User: What is the target, and where does the binder sit?

The target sequence is: MSALQRLDRFALAPGQRGRSALTVQLWWTVQATLFRWSPQVAYGFRRWLLRCFGAQVGRKVLIRPTATVTYPWKVQIGDYAWIGDEAVIYSLGPIQIGAHAVVSQRSYLCAADHDAGQPEFPLRERAVRIEDGAWVATDVFIGPGVTVGREAVIGARSSVFRNMPPAMVCHGNPCRPIRPRQAGPA

The starting binder is: MSSEVKYFKSFDEAFDEILKEKDFENGSYYFTYDDRGFLIFVQIDYDDPNILNIYVSRVRDGRYKPLFTFEVRKSALEGFREKLKELLRGVR

Modelled complex:
Amino acid sequence: MSALQRLDRFALAPGQRGRSALTVQLWWTVQATLFRWSPQVAYGFRRWLLRCFGAQVGRKVLIRPTATVTYPWKVQIGDYAWIGDEAVIYSLGPIQIGAHAVVSQRSYLCAADHDAGQPEFPLRERAVRIEDGAWVATDVFIGPGVTVGREAVIGARSSVFRNMPPAMVCHGNPCRPIRPRQAGPA
Amino acid sequence: MSSEVKYFKSFDEAFDEILKEKDFENGSYYFTYDDRGFLIFVQIDYDDPNILNIYVSRVRDGRYKPLFTFEVRKSALEGFREKLKELLRGVR
């Protein structure tokens, strides 16, 4: 008999999804079909679908059909951003991806956790921000509540549980800043 | 605990706020110094909770240029103020 975790007592807070159950189901269906099966080059179509479901998506954003977005109405993506194959925008809470930012393939932006100190295991929204010009490389986990600073680089397969300073190359498990990002030819 | 950048009009105001911080989970402090923008980012060291990792950047036109990285003991933080102020005075 568990005294520390009682999922029979779990309930989402009123309005926590940010849209009706019908809208949520419609989005998941559209994502699994029209979005996922769209031709790879149909970037404009995918931007349009996300906007139809309340996302703020800048111009020239490149998002691959295999990327997933949980609640588009909680997502902002700035101009020229790239969202790679199988990237996960786990937007149970707000997620901002800045202009010119890159979220590379298989990276996971996790904007929620649970309060494990309460038996009801309540969902907590924890906003994630990838600031302008930052590069989240392949297979990175960005934890709840994390901000990746402007023009920072998060090296492949890093686990990020704290904010990362701007313009630094960061890497590791746990992720740490290791050196300044070098300016190159534009 | 994600944080937003805290904005201050002077180095000393920003540093006073850094000195008040207990957990250093909220670690970005922007200020101007003689009309030059700077950002200080502070975190507790992963391995030694008595050490602070301090990252200092010049901010110009919305772009950040890392200038200095320090490891400073919490007990020495107040005394670090004048050293950092002198270094910033020399930055263009």

Expert: The target is 2,3,4,5-tetrahydropyridine-2,6-dicarboxylate N-acetyltransferase, possibly just one domain of it. The 92-residue minibinder lies against the target's R162 to M168 stretch, with R150, P174, R176, P177 and P180 around it. Prolines and methionines offer nonpolar surface, while arginines and N163 offer polar partners. All structures and binding effects here are computed from modelled interfaces, not measured.

User: What do E25L, F41T and Q43T do to the binder?

Expert: Predicted binding is much weaker, with no reliable pose. In the starting design, the binder's strand residue F41 covers the target's N163, M164 and P165. Nearby Q43 rests against R162 and hydrogen-bonds to the N163 backbone, while loop residue E25 only grazes N163. Threonines probably cannot reach as far, though the changes are not separated.

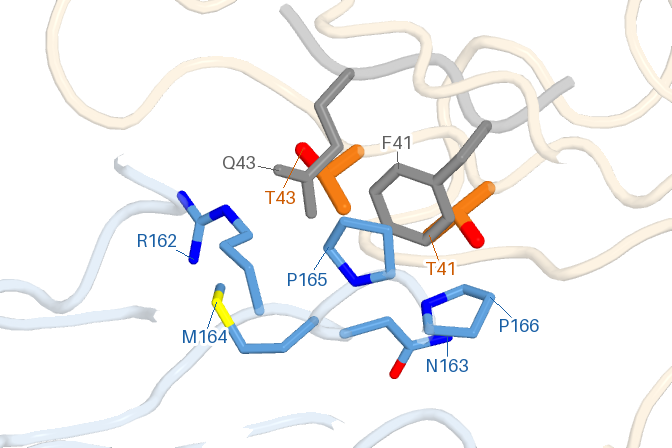
F41T and Q43T beside target R162 to P166, with old side chains gray, new ones orange and target residues blue. These views use one predicted model apiece and draw its polar contacts as dashes; only those that persist from model to model count as bonds in the text.

User: How about S2E, D45M and D47Q?

Expert: This mutant is expected to reduce affinity. The binder's loop residue D47 forms a salt bridge with target R176, which neutral glutamine hardly reaches. Positions 2 and 45 have marginal contact at most, before and after. The lost charge pair is the likeliest cause, despite a new hydrogen bond from binder N26 to target N163.

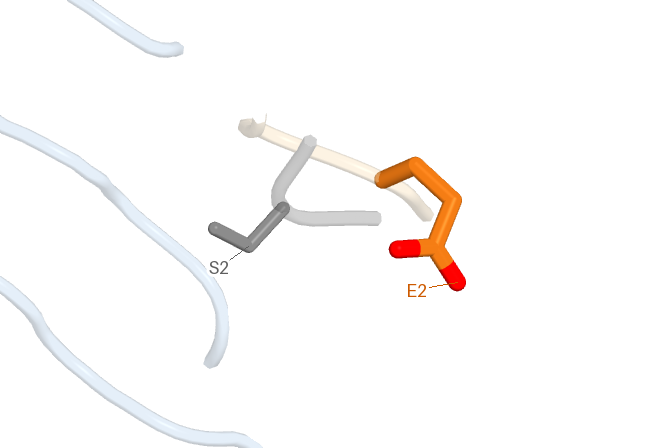
S2E, with no target residue close enough to draw.

User: What happens with E25Q, Y46F and Y55K?

Expert: They are computed to be strongly unfavorable, leaving the binder's placement uncertain. Its strand residue Y55 normally lies against target P165, M168 and P177, a nonpolar patch that probably suits lysine poorly. Loop residue Y46, against R162, P174 and R176, loses only its hydroxyl, and E25 loses its charge. Any of them could contribute.

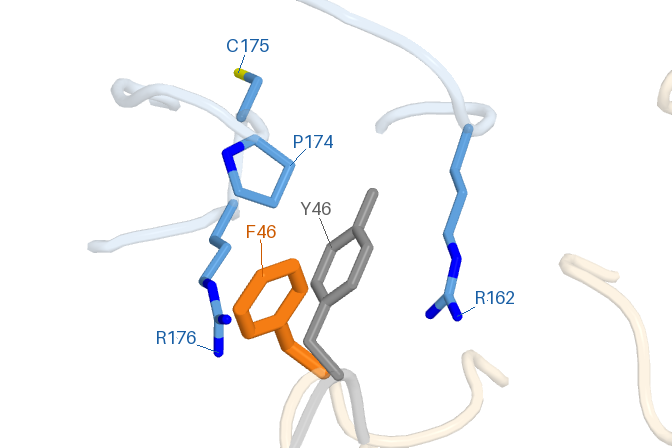
Y46F beside target R162, P174, C175 and R176.

User: And S3R, R36P and L39F?

Expert: Predicted binding is weaker. The binder's position 3 loses its faint contact with target T147 and N163, while position 39 meets P166 with either side chain. Position 36 has no lasting target contact, but proline may disturb its strand by removing a backbone hydrogen-bond donor. The contacts alone do not settle it.

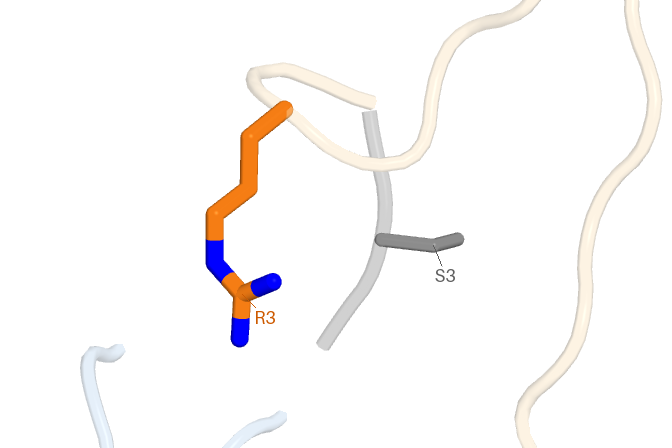
S3R, with no target residue within drawing range.

User: What does V72I do?

Expert: Predicted affinity is essentially unchanged, so the starting design remains the incumbent. Neither residue at this binder strand position engages the target steadily.

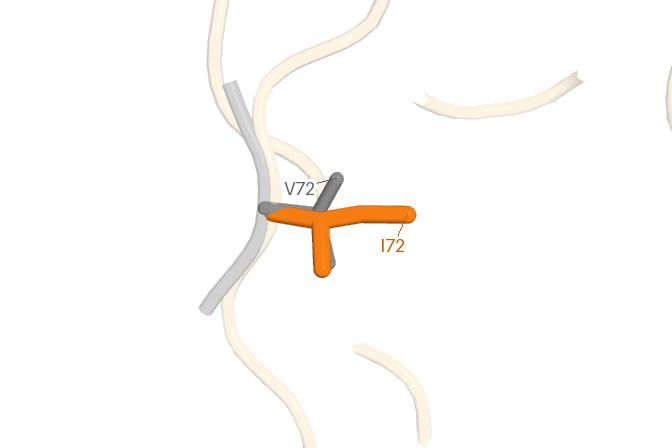
V72I, with no target residue near enough to show.

User: What about E4I, F41Y and P66Y?

Expert: They are expected to reduce affinity sharply, and no dependable pose emerges. The binder's E4 only brushes target R129, but P66 sits against A167, M168 and P180, where tyrosine could crowd the fit or distort the strand. F41Y adds a hydroxyl that may be hard to accommodate near P165.

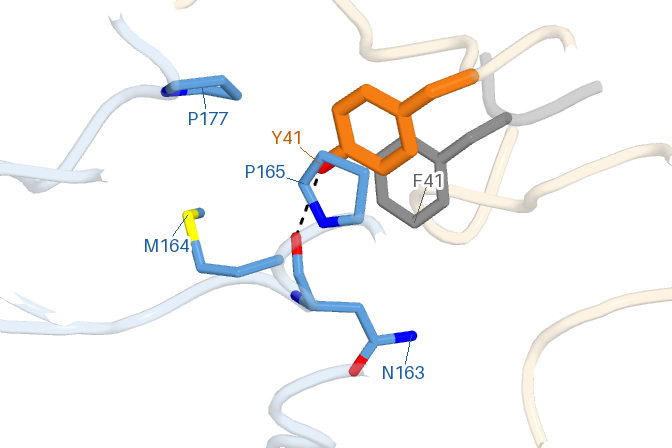
F41Y beside target N163, M164, P165 and P177.

User: And F41Q alone?

Expert: It is computed to be highly unfavorable, and the binder no longer docks convincingly. This isolates position 41. A flexible, polar amide apparently cannot replace the flat, nonpolar ring against target N163, M164 and P165.

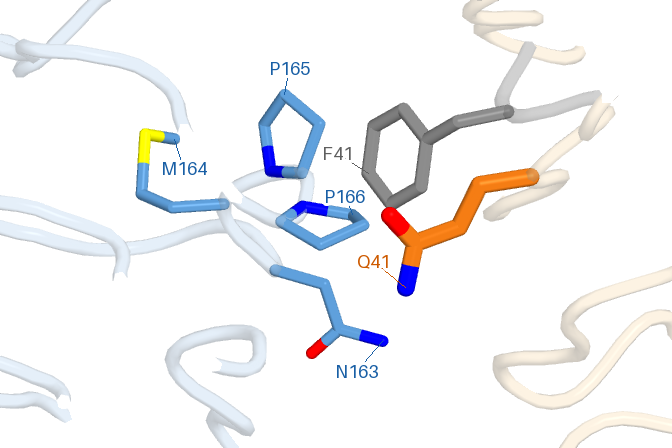
F41Q beside target N163 to P166.

User: How do I44T, Y46E and K65E fare?

Expert: Predicted binding is weaker. The binder's position 44 keeps its hydrogen bond to target R162, which uses the binder's backbone, and position 65 stays out of steady contact. E46 still meets P174 and R176 but loses R162. That suggests a broad ring serves better here than an acid, even between arginines, although the change is not isolated.

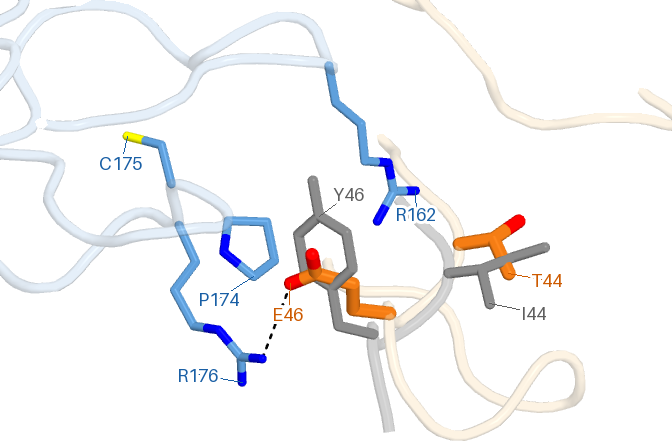
Y46E and I44T beside target R162, P174, C175 and R176.

User: What about E4F, L39K and D47F?

Expert: A large drop in affinity is expected, without a trustworthy pose. D47F removes the binder's charge partner for target R176, and L39K puts a charge where leucine meets P166. Both are plausible costs, while E4 has little contact to lose.

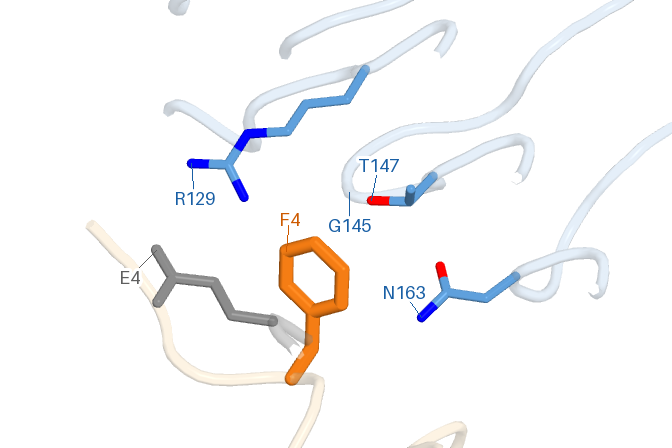
E4F beside target R129, G145, T147 and N163.

User: And M1L, F41P and Y55F?

Expert: This mutant is computed to be very unfavorable, with its position unresolved. The binder's M1 has no regular target contact, and Y55F keeps the ring that faces target P165, M168 and P177. F41P is the main suspect, since it removes the ring covering N163 to P165 and puts proline in a strand.

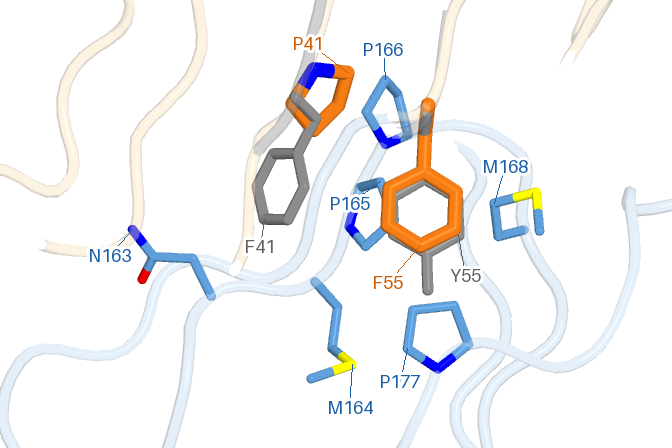
F41P and Y55F beside target N163 to P166, M168 and P177.

User: What do F41Y, Y55M and Y64F do?

Expert: Predicted binding is far weaker, again without a settled pose. The binder's F41 and Y55 flank target P165, and both change together. Strand residue Y64, against R150 and P166, loses its hydroxyl. Both mutants containing F41Y fare badly, but neither isolates it.

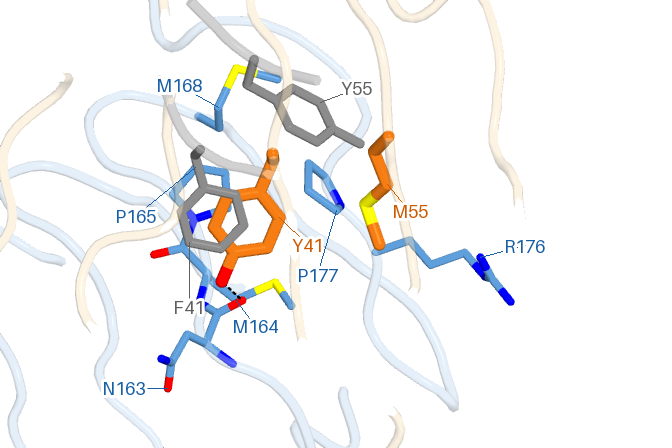
F41Y and Y55M beside target N163, M164, P165, M168, R176 and P177.

User: How about S57Y?

Expert: It is expected to enhance affinity, and this mutant becomes the incumbent. Serine at this binder strand position makes no lasting target contact, whereas tyrosine lies against P166 and hydrogen-bonds to its backbone. Its length and its ring with a polar tip apparently outweigh the loss of binder L39's contact with P166 and P66's with M168.

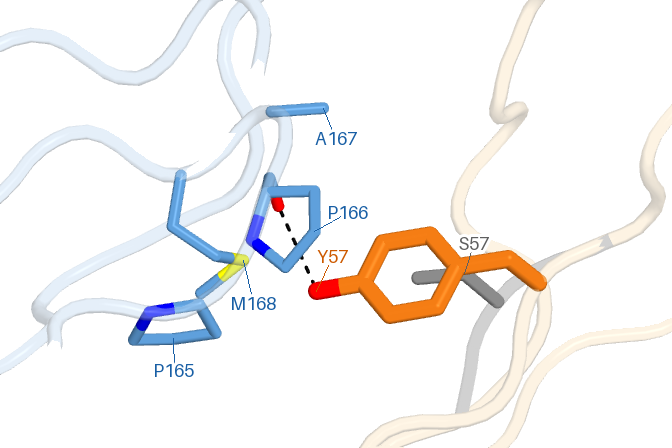
S57Y beside target P165 to M168.

User: What does S2L do on that background?

Expert: It is computed to be about neutral and is not kept. The binder's loop position 2 merely trades a glancing contact with target T147 for one with A127.

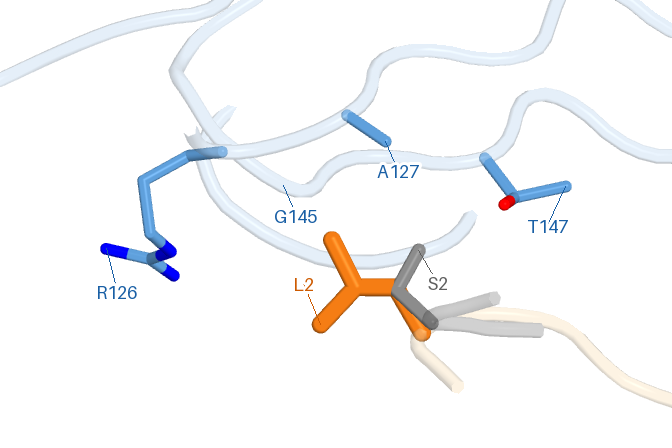
S2L beside target R126, A127, G145 and T147.

User: And F24Y, N26E and L39F?

Expert: Predicted binding is stronger, and all three pass into the incumbent. The binder's strand position 26 keeps its hydrogen bond to target N163 and now also nestles against it. F39 restores contact with P166, and E25 gains a salt bridge to R162. Position 24 remains without steady contact. The credit cannot be divided, and L39F also appears in an earlier unfavorable mutant, so context may matter.

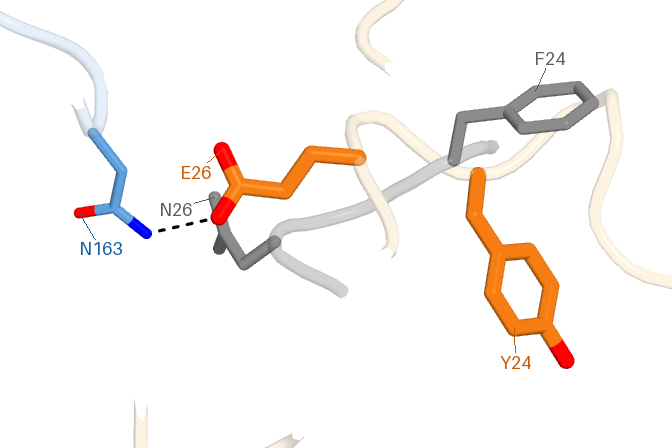
N26E and F24Y, shown with target N163.

User: What about S3Y, I44T and G62A?

Expert: They are computed to be favorable and are carried forward. Where the binder's S3 has no steady contact, tyrosine spreads over target T147, G149, N163 and P166 and hydrogen-bonds to the backbones of G149 and M164. T44 and A62 preserve their own backbone hydrogen bonds to R162 and R150, respectively. Y3 is therefore the likeliest source of the gain, though it is not tested alone.

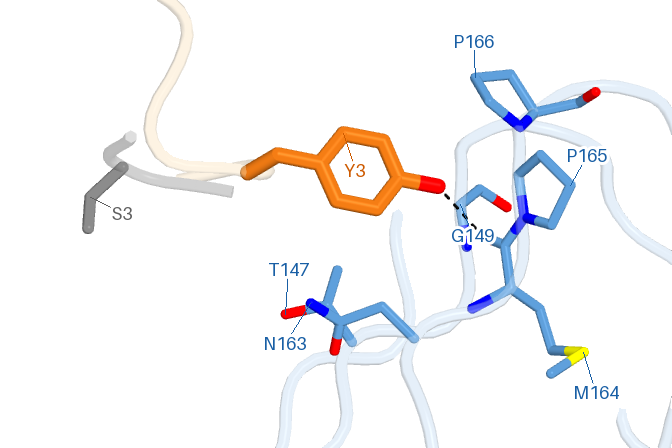
S3Y beside target T147, G149 and N163 to P166.

User: Which design is best overall?

Expert: This incumbent, which carries S3Y, F24Y, N26E, L39F, I44T, S57Y and G62A. Its predicted binding is much stronger than the starting design's, and its interface is confidently modelled.

Its sequence is: MSYEVKYFKSFDEAFDEILKEKDYEEGSYYFTYDDRGFFIFVQTDYDDPNILNIYVYRVRDARYKPLFTFEVRKSALEGFREKLKELLRGVR

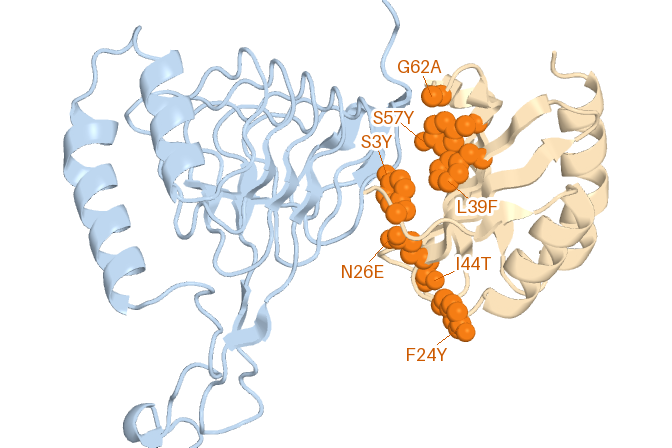
The whole final complex, with the target pale blue, the binder pale orange and side chains that differ from the start as orange spheres.

User: What does this target want from a binder?

Expert: The predictions favor aromatic rings around the target's P165 and P166. Binder F41 is the best-supported requirement, accompanied by F39, Y55 and Y64. Tyrosines at 3 and 57 add both surface contact and hydrogen bonds to the target's backbone.

Around that core, the favored design keeps Y46 against target R162, P174 and R176, and compact P66 against A167 and P180. It pairs acidic E25 and D47 with R162 and R176, and offers polar E26 and Q43 to N163. Positions 44 and 62 bond through their backbones and tolerate the side chains tried.

The predictions argue against replacing F41 and, less directly, against lysine at 39 or 55, losing the ring at 46 or removing the acid at 47.